Scientist: The target is a BLUF domain-containing protein.

Target sequence: MFLVRLIYTSQVTGEFSKDDIEQIISSAKENNRRAGITGLLCFNRKYFLQVLEGTRTQVNALYHHILQDSRHTQVILLSYHEITQREFDQWHMAYVPEAGLRSEVCQRYSGSKEFNPLLMLGDSCLKLLLELRGAVPQATL

Starting minibinder: NEEGMTGEERVERLREELKELALNMEEAVWLIKILLKDEPSKEDIAQIEMYIRIYKETVEEYIEVAKKLQ

Computed backbone of the complex, before any changes:
Amino acid sequence: MFLVRLIYTSQVTGEFSKDDIEQIISSAKENNRRAGITGLLCFNRKYFLQVLEGTRTQVNALYHHILQDSRHTQVILLSYHEITQREFDQWHMAYVPEAGLRSEVCQRYSGSKEFNPLLMLGDSCLKLLLELRGAVPQATL
Amino acid sequence: NEEGMTGEERVERLREELKELALNMEEAVWLIKILLKDEPSKEDIAQIEMYIRIYKETVEEYIEVAKKLQ
């Protein structure tokens, strides 16, 4: 079964608590491990940006669940590609908070200091995610 | 840019920046606590290392901004 990479952005609805973040981190680790999904999630208290890598079936199934989550809205698929190898293969879900989304990194891939994936090309979002991947220490076996 | 800013506007901007940096420090610590609730995996340890780095960098930035207010 070949691999795909999916990148999407979305906007938080209403209140998004620390308990919601903890729930996402906990459930993503367990569920993604079982599904063979790896990736990285960014959140700046307003916008989500997430990359998911795994089999077509598992990634599409997870994306359908993501579309049904009422804690965010305006889910926009930024890219969907068949890939020859994983680029985000070290984590079932690495979480990058607002402090990890520094303004100089955001300006490198957009015309704004603000992290706003809606103002970025899908390829620019991929480049940003690859830079953030490099900032997360590698898990050694 | 900064050349058009009054002293009062500059001070207010710096104070707002300090508030945001303080929230970022709190978030980094809280994320570490989440990952330590259970025995951490190798993935968790890697993420904790990132949050420690974020915390250290945020404290350094806080100090630099605070010096500008003195």

All structures and binding effects here are computed predictions, not measurements.

What does Lys37Val+Lys42His do?

Colleague: Binder Lys37 forms a salt bridge with target Glu22, and Lys42 hydrogen-bonds to the target's Leu141 backbone. The mutant is predicted to be deleterious. Valine finds no lasting partner and histidine only grazes target Ala139, so the lost polar contacts probably matter.

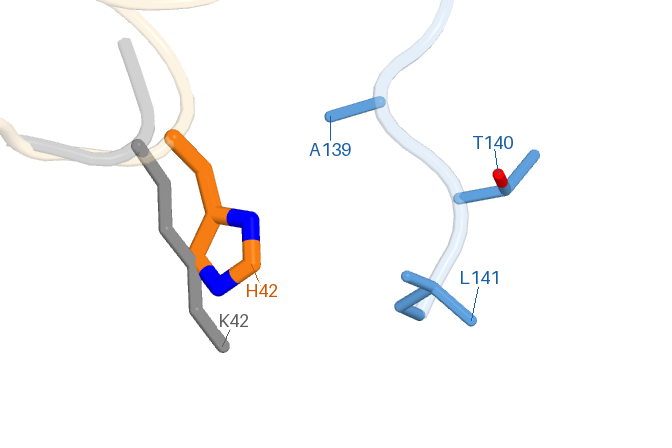
Lys42His near target Ala139 and Leu141, with the old side chain gray, the new one orange and target residues blue. Dashes in these pictures mark polar contacts in a single prediction; the text counts only contacts that most of the models share.

Scientist: What about Ile34Lys+Leu35Phe+Tyr51Asp?

Colleague: Ile34 rests against target Glu22, Leu35 skims target Ile25 and Lys29, and Tyr51 meets target Pro97 while hydrogen-bonding to the Tyr95 backbone. Predicted affinity is lower. Lysine pairs with target Asp19 and phenylalanine contacts Ile25, but aspartate loses the backbone bond, which may help outweigh those gains.

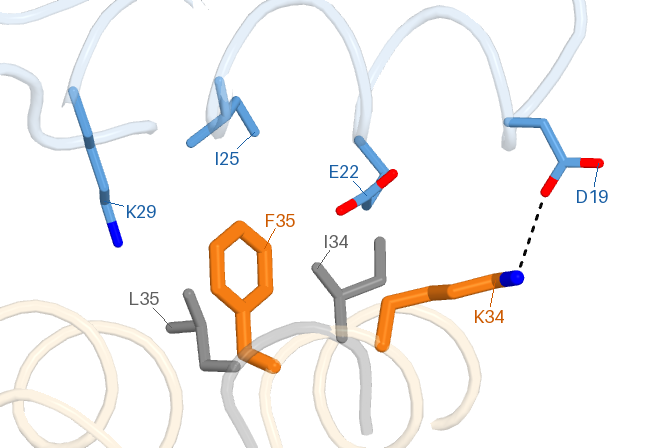
Ile34Lys+Leu35Phe near target Asp19, Glu22 and Ile25.

Scientist: And Gln47Ile+Thr58Ile?

Colleague: Gln47 hydrogen-bonds to the target backbone at Met93 and Tyr95; Thr58 has no stable contact. These substitutions are predicted to weaken binding. Ile47 touches target Trp91 and Ala94, but its side chain cannot hydrogen-bond, a likely cost beside an exposed strand.

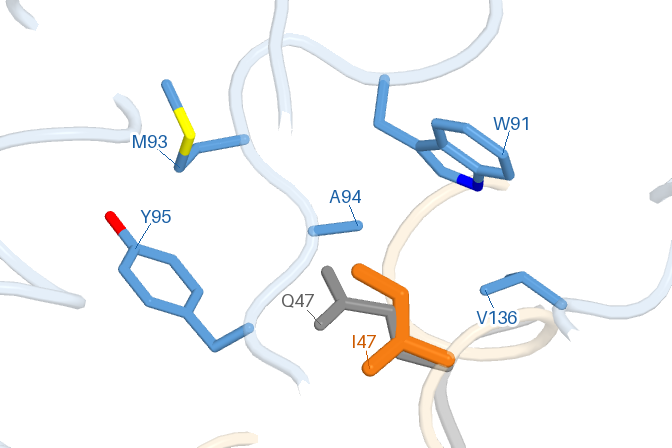
Gln47Ile near target Met93, Ala94 and Tyr95.

Scientist: How does Glu27Thr+Trp30Asp+Leu35Phe fare?

Colleague: Glu27 pairs with target Arg45, Trp30 lies against target Lys18 and Ile21, and Leu35 skims target Ile25 and Lys29. The mutant is predicted to be beneficial and becomes the parent. Thr27 gives up the salt bridge, Asp30 stays against target Lys18, and Phe35 reaches target Ile25 and Tyr95. Fuller hydrophobic packing and an acid near lysine may both help, though neither is isolated.

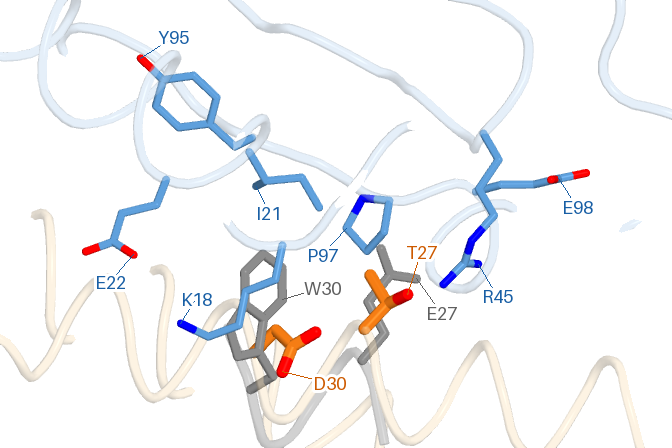
Glu27Thr+Trp30Asp near target Lys18, Ile21 and Arg45.

Scientist: What happens with Asp44Asn+Tyr51Asn?

Colleague: Asp44 forms a salt bridge with target Lys29; Tyr51 bonds to target Tyr95 and leans on it and Pro97. The pair is predicted to be neutral, and the parent stays. Both asparagines make only faint contact, but binder Asp38 takes over the salt bridge, perhaps compensating in part.

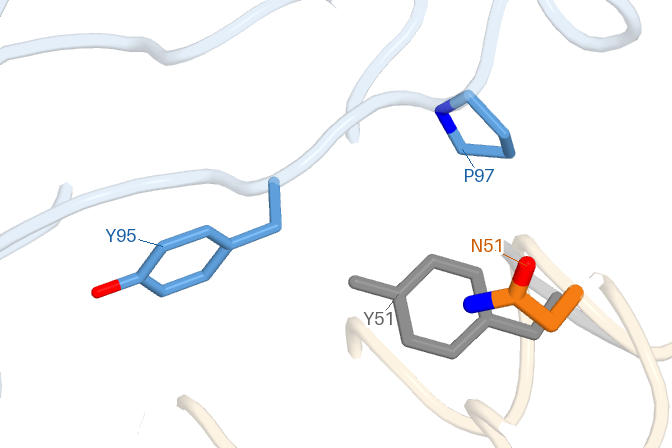
Tyr51Asn near target Tyr95 and Pro97.

Scientist: And Asp30His+Phe35Leu+Tyr51Phe?

Colleague: Asp30 touches target Lys18, Phe35 spans target Ile25 and Tyr95, and Tyr51 bonds to the latter's backbone. This is predicted to be damaging. Histidine gains a bond to the target's Lys18 backbone, but leucine scarcely reaches Ile25 and phenylalanine lacks the bonding hydroxyl. Those losses plausibly dominate.

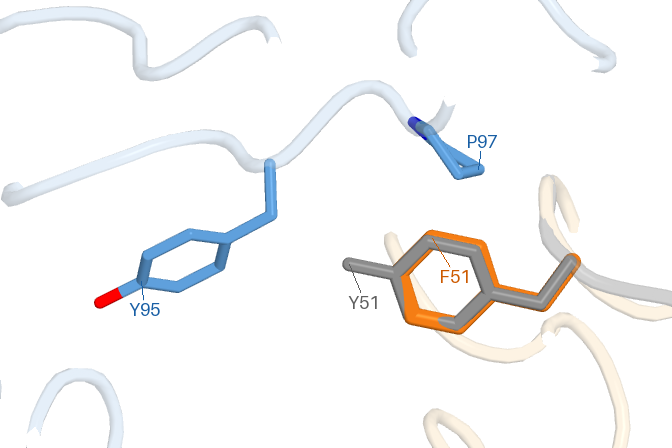
Tyr51Phe beside target Tyr95 and Pro97.

Scientist: What of Glu49Ala+Met50Tyr?

Colleague: Glu49 brushes target Pro137, while Met50 sits against target Val96, Val136 and Pro137. Predicted affinity is about the same, so the parent stays. Tyrosine keeps those contacts and adds target Ala135, suggesting room for a ring.

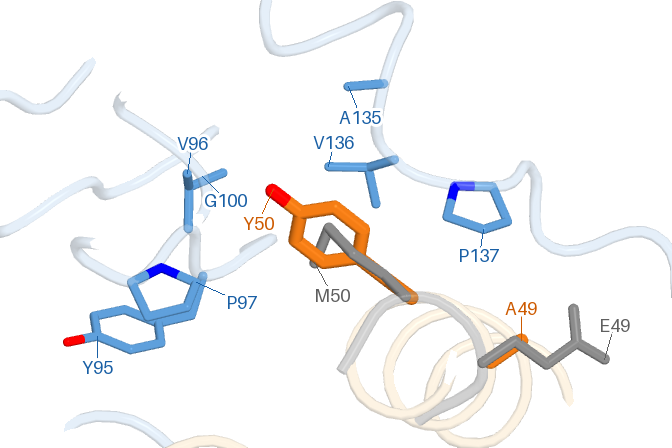
Glu49Ala+Met50Tyr near target Val96, Val136 and Pro137.

Scientist: How about Glu20Lys+Asp44Asn+Arg53Met?

Colleague: Glu20 has no lasting contact, Asp44 pairs with target Lys29, and Arg53 bonds to the target's Ala135 backbone. The mutant is predicted to be tolerated but is not carried forward. Both interactions vanish, possibly offset by new salt bridges from binder Lys20 and Asp38 to target Glu98 and Lys29, respectively.

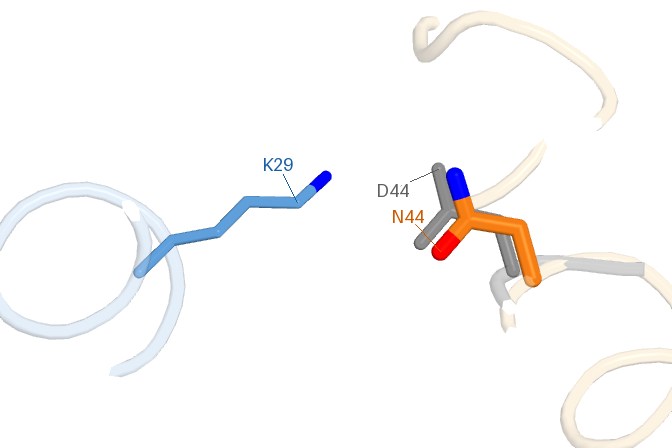
Asp44Asn beside target Lys29.

Scientist: And Asn1Asp+Leu23Met+Tyr51Phe?

Colleague: Asn1, in a loop, has no regular partner; Leu23 touches target Arg45, and Tyr51 bonds to target Tyr95. Predicted affinity is lower. Met23 adds a backbone hydrogen bond to target Arg45, but Phe51 cannot replace tyrosine's bond. The binder also loses its links to target Glu22 and Met93, which may contribute.

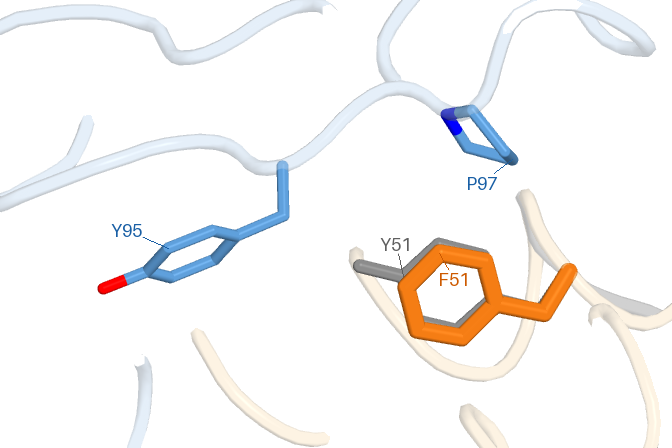
Tyr51Phe with target Tyr95 and Pro97.

Scientist: What does Phe35Tyr+Glu43Gln+Arg53Gln do?

Colleague: Phe35 contacts target Ile25 and Tyr95, and Arg53 bonds to target Ala135. Glu43 lies against target Trp91 and His92, hydrogen-bonding to that histidine's side chain and the His92 and Met93 backbone. The mutant is predicted to be strongly deleterious. All those hydrogen bonds disappear, and Tyr35 loses target Tyr95. The bonding network at position 43 may require a carboxylate.

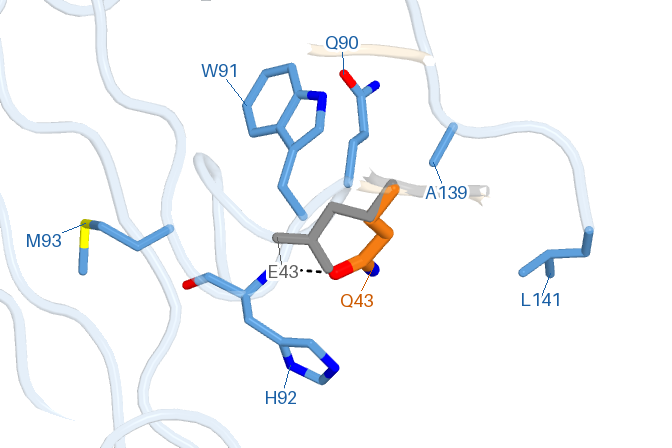
Glu43Gln near target Trp91, His92 and Met93.

Scientist: And Leu31Phe+Phe35Tyr+Tyr51Gln?

Colleague: Leu31 touches target Phe43 and Pro97, while Phe35 and Tyr51 both meet target Tyr95. Predicted affinity is far lower. No reliable bound arrangement emerges, so contacts cannot explain why.

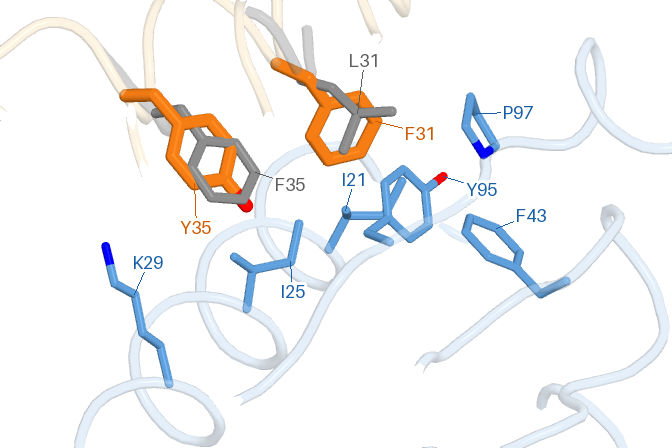
Leu31Phe+Phe35Tyr with target Ile25, Phe43, Tyr95 and Pro97.

Scientist: What about Ile34Asp+Gln47Met?

Colleague: Ile34 covers Ile21, Glu22 and Ile25 on a target helix, and Gln47 bonds to the target strand. The pair is predicted to weaken binding greatly. The binder's placement is uncertain, so blaming a charge on a hydrophobic patch, or the missing amide, is conjecture.

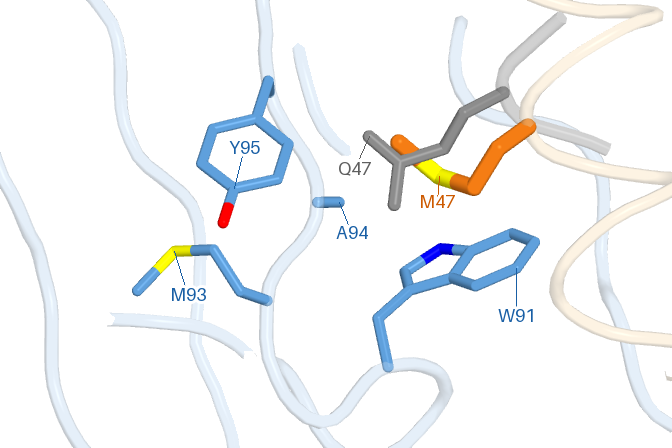
Gln47Met with target Met93, Ala94 and Tyr95.

Scientist: How does Lys37Glu+Glu43Val+Tyr51Ala fare?

Colleague: Lys37 pairs with target Glu22, while Glu43 and Tyr51 hydrogen-bond along the target backbone. This is predicted to be severely damaging. Glu37 merely grazes target Lys29, Val43 touches target Trp91 and Ala139, and Ala51 holds nothing. Removing polar anchors from both binder helices probably explains it.

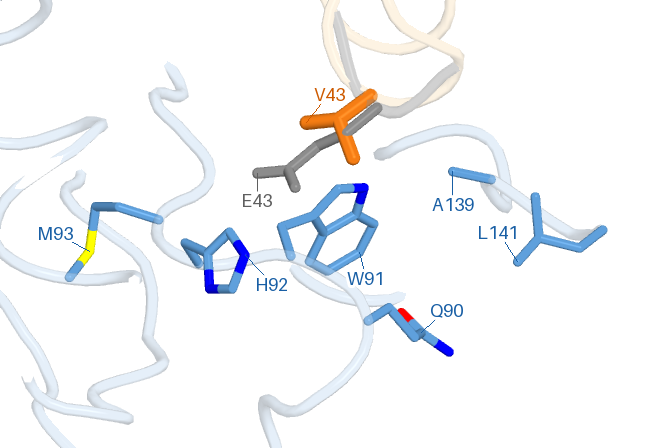
Glu43Val near target Trp91, His92 and Ala139.

Scientist: And Leu23Trp+Glu43Asn+Asp44Tyr?

Colleague: Leu23 touches target Arg45, Glu43 bonds to target His92 and Met93, and Asp44 pairs with target Lys29. Predicted affinity is lower. Tryptophan spreads over target Phe43, Asn44 and Arg45, and binder Asp38 inherits the salt bridge. Asn43, however, loses the hydrogen bonds, perhaps the greater effect.

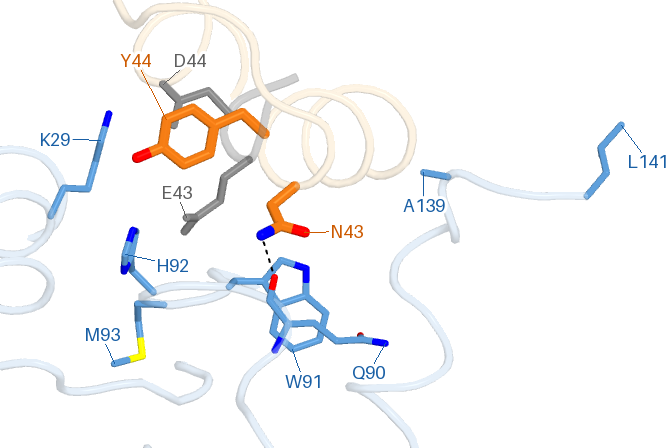
Glu43Asn+Asp44Tyr near target Lys29, Trp91 and His92.

Scientist: What happens with Ile34Glu+Glu43Asp?

Colleague: Ile34 sits on the target helix, and Glu43 bonds to target His92 and Met93. The mutant is predicted to be highly deleterious. The binder shifts, Glu34 lies close to the like-charged target Glu22, and Asp43 keeps only target Trp91. Repulsion and aspartate's shorter reach are both plausible causes.

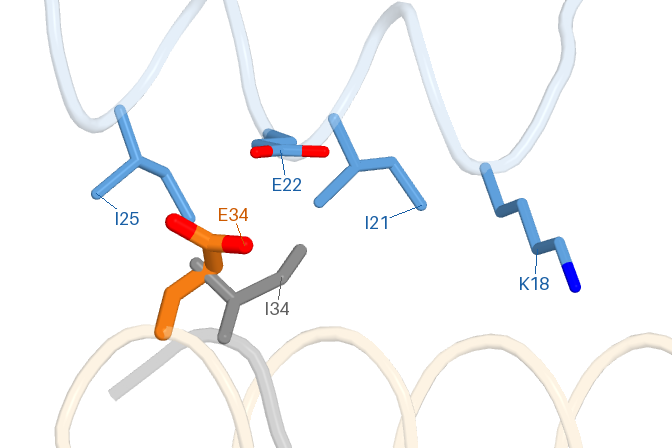
Ile34Glu near target Ile21, Glu22 and Ile25.

Scientist: And Phe35Leu+Tyr51Phe?

Colleague: Both rings contact target Tyr95, with Tyr51 also bonding to its backbone. The substitutions are predicted to weaken binding. Leu35 only skims the target helix, while Phe51 retains the packing without the bond. Either loss could be responsible.

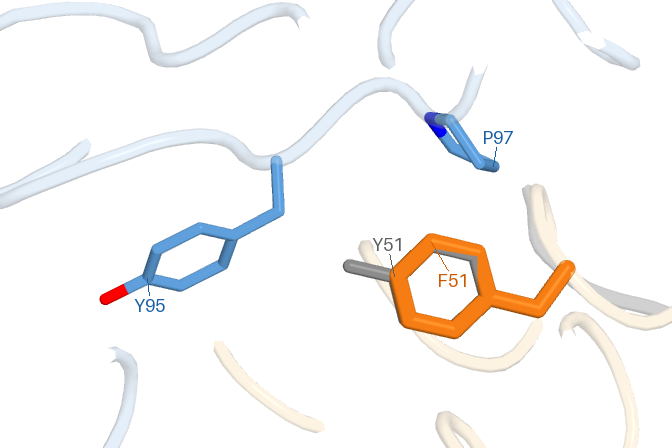
Tyr51Phe alongside target Tyr95 and Pro97.

Scientist: What of Phe35Tyr+Lys37Ala+Tyr51Phe?

Colleague: Phe35 and Tyr51 engage target Tyr95, and Lys37 pairs with target Glu22. Predicted affinity is much lower. The new rings retain only target Ile25 and Pro97, respectively, and alanine has no partner. Losing both the salt bridge and the rings' hold on target Tyr95 likely adds up.

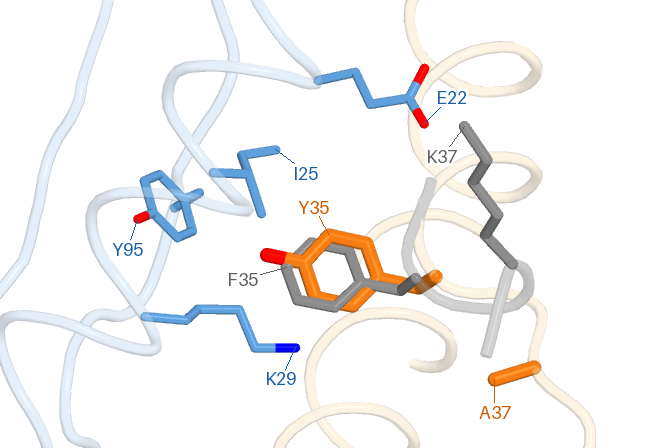
Phe35Tyr+Lys37Ala near target Glu22, Ile25 and Tyr95.

Scientist: How about Asp30Trp+Ile54Leu?

Colleague: Asp30 touches target Lys18, and Ile54 covers target Pro97, Ala99 and Gly100. This is predicted to be very damaging. Tryptophan still meets target Lys18, while leucine loses Gly100. Binder Lys37 also leaves target Glu22 and nears the like-charged Lys29, so the bulky tryptophan may disturb how the first helix sits.

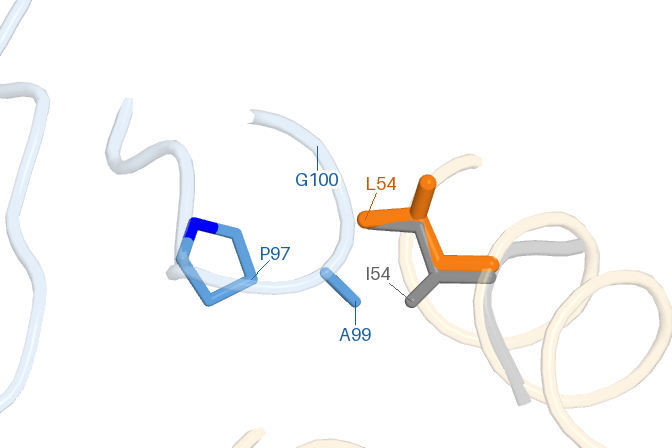
Ile54Leu near target Pro97, Ala99 and Gly100.

Scientist: And Met50Tyr+Ile54Leu?

Colleague: Met50 contacts target Val96, Val136 and Pro137; Ile54 covers target Pro97, Ala99 and Gly100. The pair is predicted to be advantageous and becomes the parent. Tyrosine adds target Ala135, and leucine keeps isoleucine's partners. Neither substitution improved the design in its earlier pairing, so these neighbors, a helical turn apart, may fit best together.

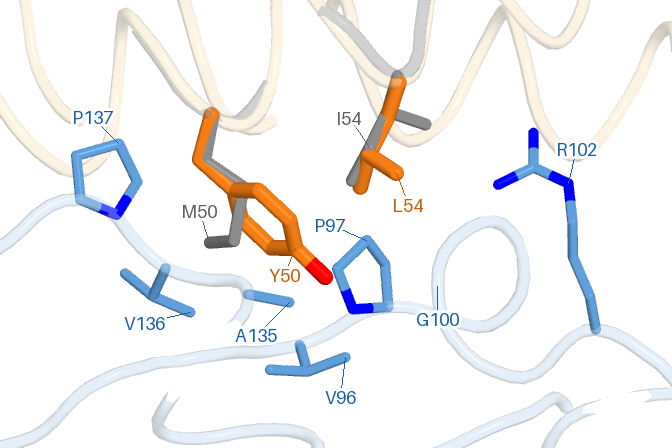
Met50Tyr+Ile54Leu near target Val96, Pro97, Gly100 and Ala135.

Scientist: Which design is best overall?

Colleague: The one carrying Glu27Thr+Trp30Asp+Leu35Phe+Met50Tyr+Ile54Leu. Its predicted affinity is far higher than the starting design's, and its interface is modelled with confidence.

Final sequence: NEEGMTGEERVERLREELKELALNMETAVDLIKIFLKDEPSKEDIAQIEYYIRLYKETVEEYIEVAKKLQ

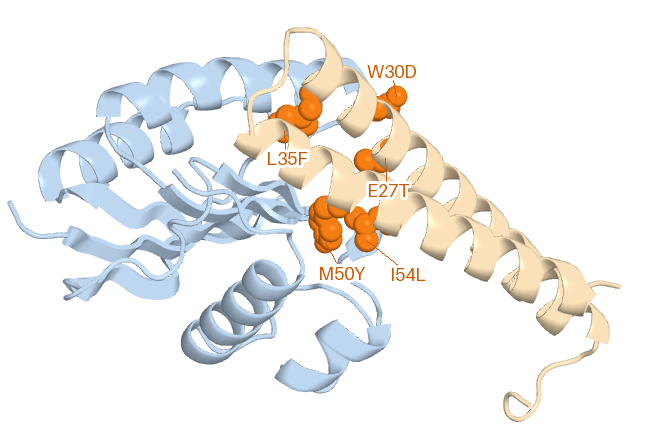
The final complex, with the target pale blue, the binder pale orange and substituted side chains as orange spheres.

Scientist: So what does this target want from a binder?

Colleague: The predictions favor hydrogen bonds to the target backbone from His92 to Tyr95, flanked by hydrophobic packing. The binder's second helix supplies those bonds through Glu43, Gln47 and Tyr51. Position 43 appears to need both glutamate's charge and its length. Tyrosine is the safest choice at 51, although asparagine is tolerated in one combination. Nearby, Tyr50 and Leu54 together suit the nonpolar surface around target Val96, Pro97 and Val136.

On the first helix, the predictions favor hydrophobic Leu31, Ile34 and Phe35, a small acidic residue at 30 beside target Lys18, and a positive Lys37 facing target Glu22. Binder positions 20, 44, 49 and 53 look more forgiving.

They disfavor charge at binder position 34, leucine or tyrosine at 35, phenylalanine at 51, and nonpolar replacements at 37, 43 or 47. Because every mutant combines substitutions, each of these preferences remains an inference.